# Editing a minibinder against a Laceyella helix-turn-helix protein

The target, a helix-turn-helix domain-containing protein from Laceyella (possibly one domain of it): MAVFSERLKALRKAKKLTQQQIADRFGITKSAVSRWESGVIQPDIDKIKEIADFFDVTIDFLLGNDANQENKDKKNADLVDLLEEIKKRPYVIDPKTGEAKYIPKERLKIINDLIEGYLREEGILPDDNGNGEDCAGSL

The starting design, a 63-residue minibinder: SMTEEEILRELERLEIEVEEEEGGGYIYLIGRIRYLIRRAKSPAIKNRLRRLLRRAMILFAAQ

The site is mostly helical. The binder's helices 2 and 3 lie against a hydrophobic surface that includes target L79, L82, I110, I111, L114, I115 and Y118, bordered by the acidic E121 and E122. The end of helix 3 also meets target strand and loop residues, among them V92, P95, K96 and I103.

All structures and binding outcomes here are computed predictions, and none comes from an experiment. Each step edits the parent sequence, the best design up to that point, and is compared with it.

## Step 1: I30Q

What happens when binder I30, in helix 2, becomes glutamine?

Result: The variant is a much poorer predicted binder and is dropped. I30 only grazes target L114, yet with Q30 the complex cannot be modelled with confidence. A polar amide may suit neither that leucine nor the binder's own packing.

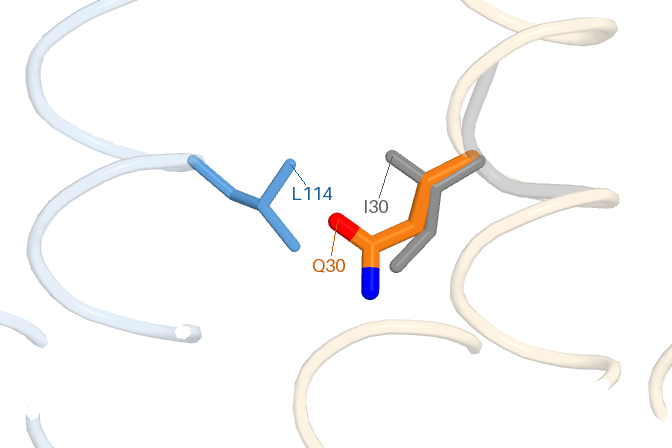
I30Q near target L114, with the variant laid onto the parent's pose; in the close-ups, old side chains are gray, new ones orange and target residues blue. These views use one predicted model apiece and draw its polar contacts as dashes; the text counts only contacts that most of the models share.

## Step 2: R34E and R55S

How does the binder fare with glutamate and serine in place of two arginines, in helices 2 and 3?

Result: The pair is predicted to be harmful and is not kept. R34 lies against target Y118 and forms a salt bridge with E121, whereas E34 only brushes Y118 and carries the same charge as E121. S55 loses the arginine's contact with target P95. Binder Y26 gains a hydrogen bond to K96 and F60 reaches L114, but the edits' separate effects remain unknown.

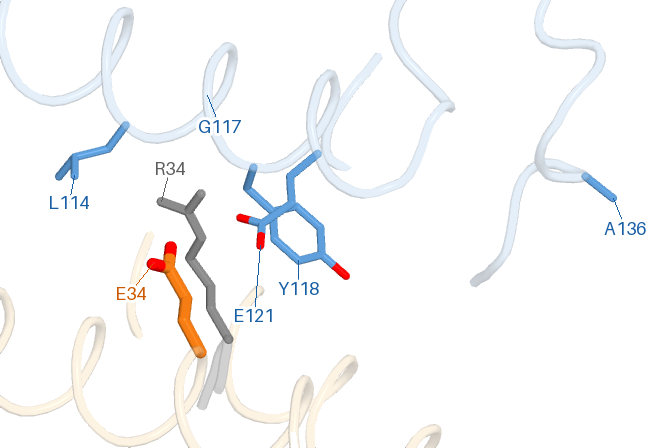
R34E with target L114, G117, Y118 and E121.

## Step 3: M57I

Does it matter which hydrophobic side chain occupies position 57 in helix 3?

Result: Isoleucine gives a better predicted binder, which becomes the parent sequence. M57 touches target L114 and I115. I57 keeps only I115, while binder I30 now settles against L114. The shorter, less flexible side chain may let the two helices fit this surface more closely.

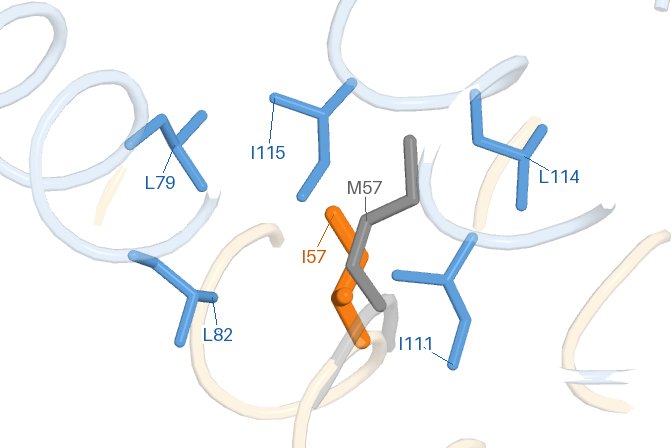
M57I among target L79, L82, I111, L114 and I115.

## Step 4: I27V

What does removing one methyl group from I27, in helix 2, do?

Result: The edit is predicted to be harmless, with no clear gain, so the parent sequence stays. I27 makes only glancing contact with target I110 and L114, and V27 has no lasting partner, so little seems to be at stake. Binder R38 also stops packing against E121.

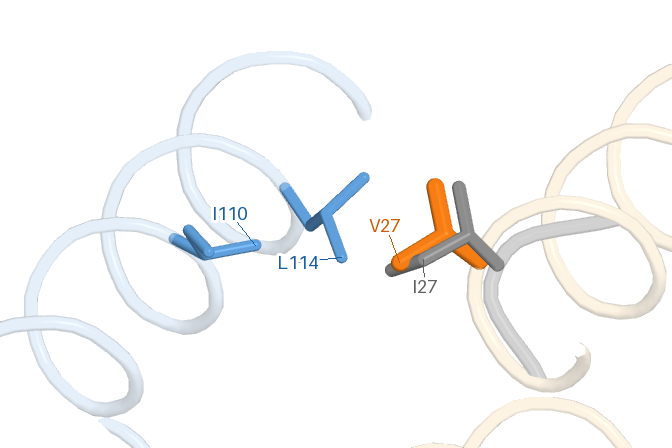
I27V beside target I110 and L114.

## Step 5: E21G and I57N

What follows from glycine at loop position 21 together with asparagine at 57 in helix 3?

Result: This is a far poorer predicted binder, and both edits are discarded. In the parent sequence, E21 just reaches target K96 and I57 rests on I115; the variant has no reliable placement. A polar group on a hydrophobic surface is the likelier cause, though a loosened loop could contribute.

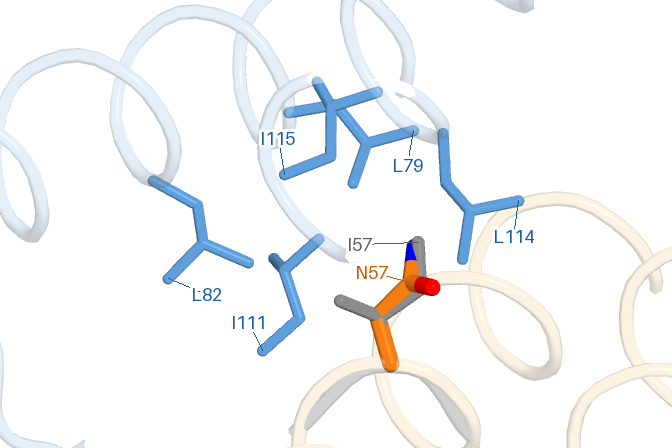
I57N near target L114 and I115, with the variant laid onto the parent's pose.

## Step 6: A61Q

What if A61, near the end of helix 3, becomes glutamine?

Result: The edit is predicted to be very harmful and is dropped. A61 sits against target V92 and I103, with a backbone hydrogen bond to R107. With Q61, the binder's position becomes uncertain. A space that suits a methyl group is probably too tight or too nonpolar for glutamine.

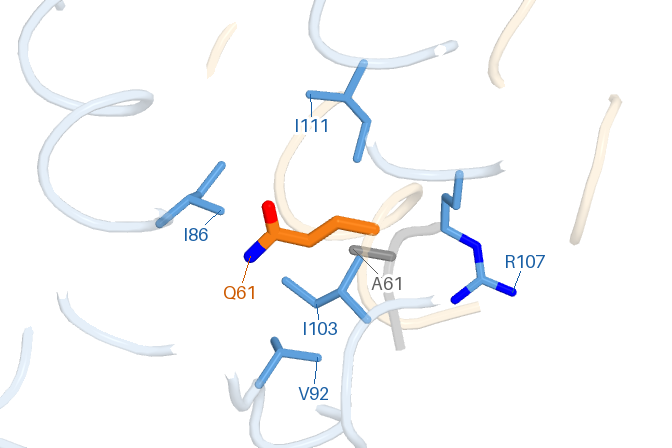
A61Q among target I86, V92, I103, R107 and I111.

## Step 7: E19Y and G31M

How do tyrosine at 19 in helix 1 and methionine at 31 in helix 2 act together?

Result: The pair is predicted to be helpful, and both edits enter the parent sequence. Y19 keeps the backbone hydrogen bond that E19 makes to target K96. M31 reaches L114, where glycine has no side chain to offer. Binder I27 now meets I110 and R34 hydrogen-bonds to the backbone of L114, although R38 loses its packing on E121. Covering more hydrophobic surface is a plausible gain, but this step cannot divide the credit.

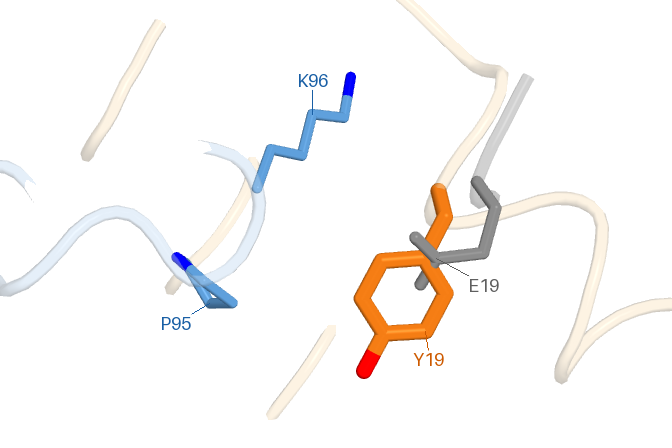
E19Y beside target P95 and K96.

## Step 8: I58D

What does an aspartate do at position 58 of helix 3?

Result: It makes a poorer predicted binder and is not kept. I58 lies against target L82 and P95, while D58 meets V92 and P95, placing a charge among nonpolar groups at a probable cost. Binder R38, R54 and A61 gain contacts, but Y19 loses its bond to K96 and R55 leaves P95.

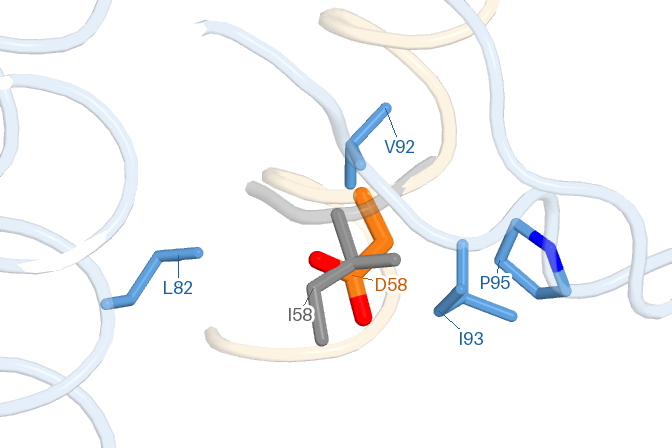
I58D with target L82, V92, I93 and P95.

## Step 9: M31S

What happens when M31 in helix 2 is exchanged for serine?

Result: The exchange is predicted to be harmful, so methionine stays. S31 does not hold the contact with target L114. The I27 contact with I110 and the R34 bond to L114, which arrived with M31, also vanish, as does R55's contact with P95. Since Y19 is unchanged, this suggests that methionine contributes in its own right.

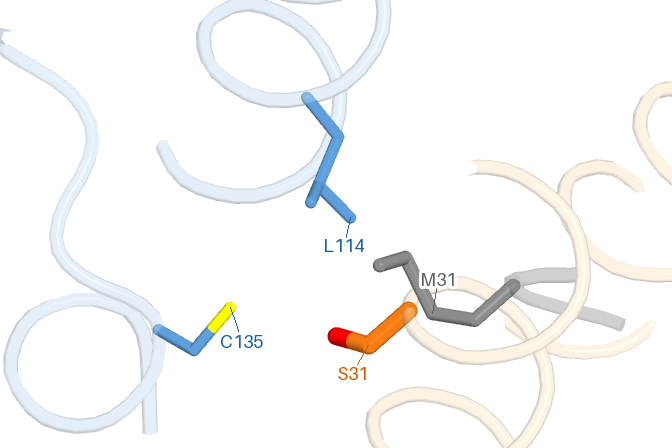
M31S with target L114 and C135.

## Step 10: I30V

How does valine compare with isoleucine at position 30 in helix 2?

Result: The swap is predicted to be harmless but no improvement, and I30 remains. Both side chains touch target L114, though binder A62 loses a backbone hydrogen bond to K101. Taken with I30Q, this suggests that hydrophobic character matters more here than exact size.

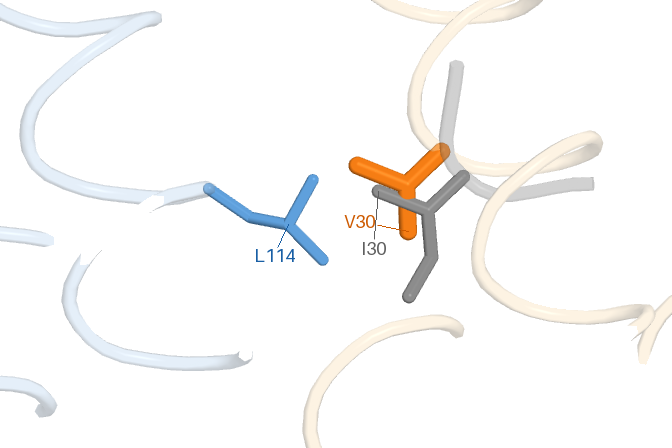
I30V beside target L114.

## Step 11: I27V

What does valine at 27 do now that helix 2 carries M31?

Result: This time the variant is a better predicted binder, and it becomes the parent sequence. I27 leans on target I110, whereas V27 joins I30 and M31 on L114, and binder R38 regains its packing against E121. The same edit is neutral in step 4, so its value apparently depends on the edits adopted since.

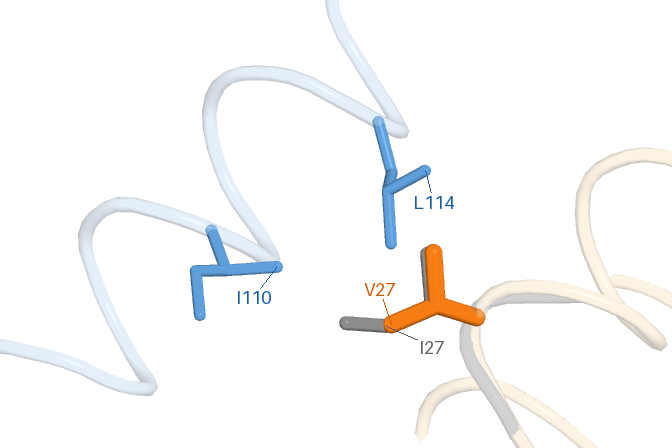
I27V with target I110 and L114, the old binder laid onto the new pose.

## Step 12: R34A

What comes of trimming R34, in helix 2, to alanine?

Result: R34A is predicted to be harmful and is set aside. The arginine hydrogen-bonds to the backbone of target L114, lies along G117 and Y118, and pairs with E121. Alanine keeps only Y118, and the binder shifts, bringing R54 onto L82. The lost polar links probably explain the decline.

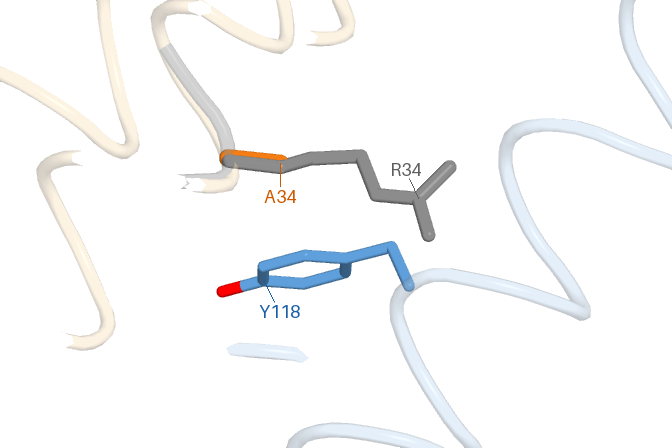
R34A beside target Y118, the old binder laid onto the new pose.

## Step 13: F60W

How does a larger aromatic ring fare at position 60 in helix 3?

Result: Tryptophan yields a much poorer predicted binder, so F60 stays. Phenylalanine fits against target R107, I110 and I111, but W60 misses I110. The binder moves, taking M31 off L114 and R34 off both L114 and G117. The extra bulk seems to disturb helix 2 as well.

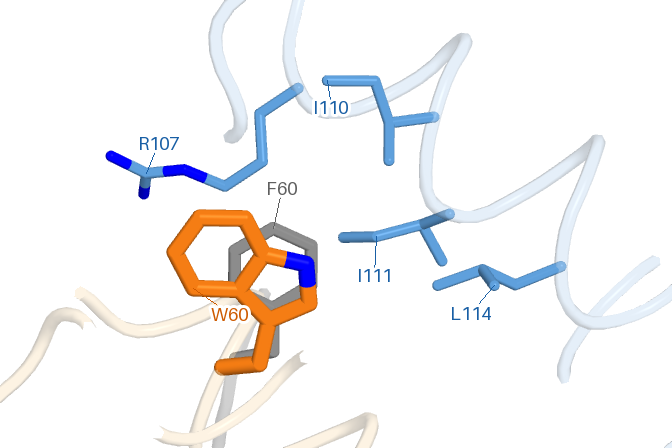
F60W with target R107, I110, I111 and L114.

## Step 14: R34Y

What about tyrosine for the arginine at 34 in helix 2?

Result: The edit is predicted to be strongly harmful and is dropped. Y34 touches target Y118 and E121 but lacks the salt bridge, the bond to L114 and the G117 contact. As the binder shifts, M31 leaves L114 and R38 stops packing on E121. Bulk apparently cannot replace arginine's charge and hydrogen bonding.

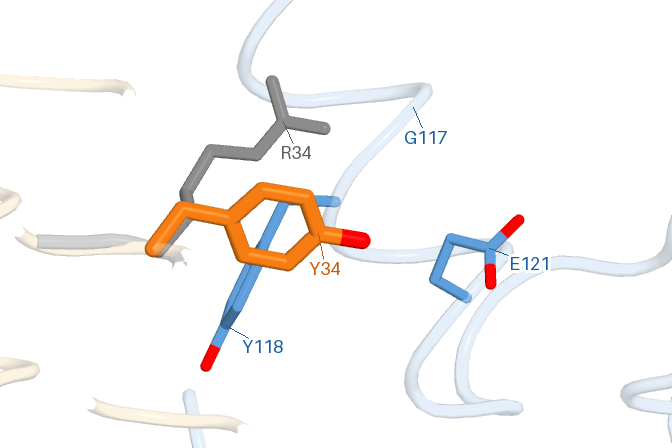
R34Y with target G117, Y118 and E121, the old binder laid onto the new pose.

## Step 15: I16Q and L59A

What follows from glutamine at 16 in helix 1 and alanine at 59 in helix 3?

Result: Together they make a poorer predicted binder, and neither is kept. Residue 16 has no regular target contact in either form. L59 covers target P95 and K96, while A59 scarcely reaches P95; the binder moves, and A61 loses its bond to R107. Lost packing is one explanation, but Q16 could also unsettle the binder's fold.

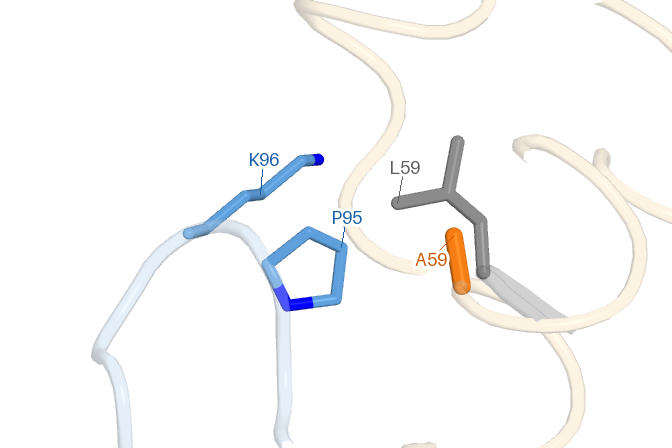
L59A beside target P95 and K96.

## Step 16: I58R

What does a positive charge do at position 58 in helix 3?

Result: Arginine is predicted to be harmful, and isoleucine remains. I58 spans target L82, V92 and P95, whereas R58 holds only L82 in a displaced pose. With both charges faring worse, this patch appears to prefer a hydrophobic partner.

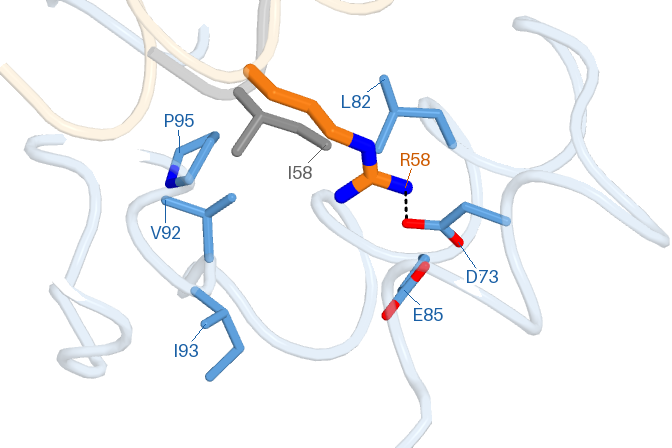
I58R with target L82, E85, V92 and P95.

## Step 17: F60V

How does a smaller hydrophobic side chain fare at position 60 in helix 3?

Result: F60V is a far poorer predicted binder and is discarded. Valine loses target I110 and hardly reaches R107 or I111. In the altered pose, binder A61 gains I111, but M31 and R34 lose L114 and R38 its packing on E121. Considering tryptophan too, phenylalanine's size and shape seem to seat the whole interface.

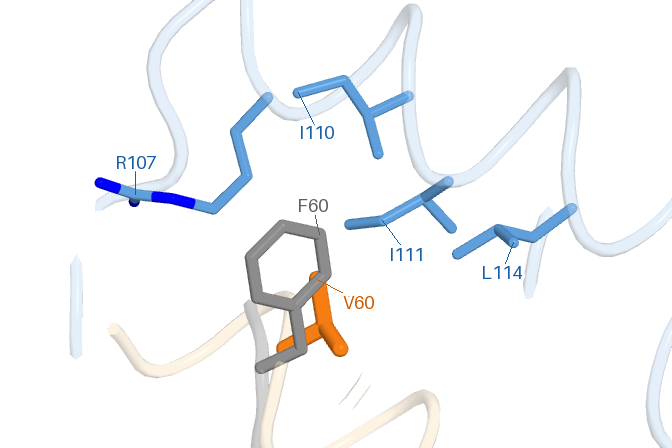
F60V with target R107, I110, I111 and L114.

## Step 18: K46G

What happens when K46, early in helix 3, becomes glycine?

Result: The edit is predicted to be helpful and joins the parent sequence. Neither residue makes lasting contact with the target. Nearby, however, binder N47 now touches target N71 and hydrogen-bonds to the backbone of K72, and R50 meets K75. Removing a positive charge, or adding flexibility, may ease the approach to this lysine-rich helix, though the contacts do not establish why.

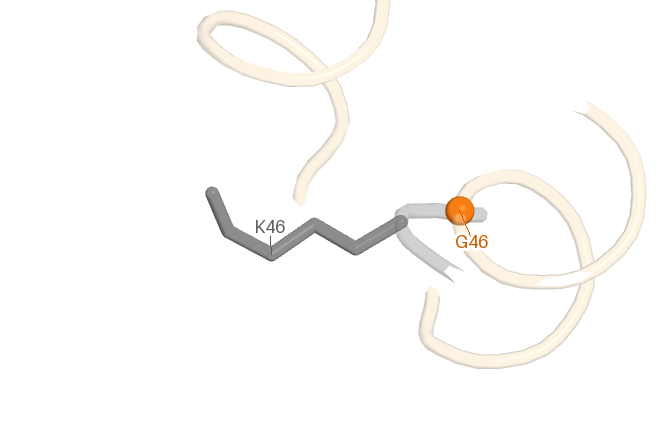
K46G, with no target residue close enough to be drawn.

## Step 19: R54F

What does phenylalanine do in place of R54 in helix 3?

Result: The edit is predicted to be very harmful and is not kept. R54 rests on target L79, while F54 reaches D78, L79 and L82. Binder N47 loses its links to N71 and K72, and R50 moves away from the like-charged K72. The ring may displace that target helix, so broader local contact need not improve predicted binding.

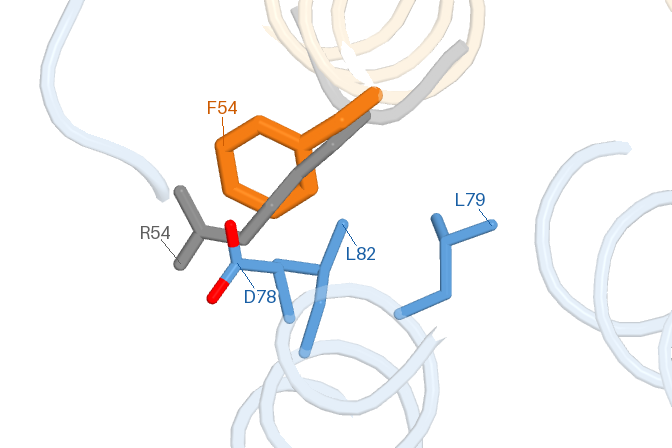
R54F with target D78, L79 and L82.

## The final design

The best design overall carries E19Y, I27V, G31M, K46G and M57I: SMTEEEILRELERLEIEVYEEEGGGYVYLIMRIRYLIRRAKSPAIGNRLRRLLRRAIILFAAQ

It is a far better predicted binder than the starting design, and its interface is modelled with confidence.

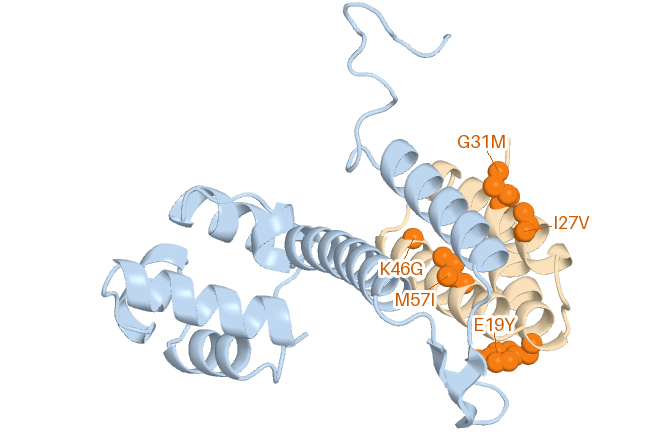
The final complex, with the target pale blue, the binder pale orange and side chains that differ from the start as orange spheres.

## What this target wants from a binder

The predictions favor a closely fitted hydrophobic center. Binder V27, I30 and M31 gather on target L114, with valine also tolerated at 30, and I57 meets I115. Position 58 favors a nonpolar side chain against V92 and P95, position 60 phenylalanine against R107, I110 and I111, and position 61 a small residue against V92 and I103. L59 covers P95 and K96, though it is never tested alone.

At the edge, the predictions favor arginine at 34, linking the target's L114 backbone, Y118 and E121. Binder R38 and R50 add salt bridges to E121 and E122, and I37 and L53 rest on Y118, although these positions go unedited. Glycine is preferred to lysine at 46, beside N47's contacts with the target helix around K72.

The predictions argue against glutamine at 30 or 61, serine at 31, either charge at 58, a larger or smaller side chain at 60, phenylalanine at 54 and the loss of R34. Asparagine at 57 is also suspect, though tried only in a pair.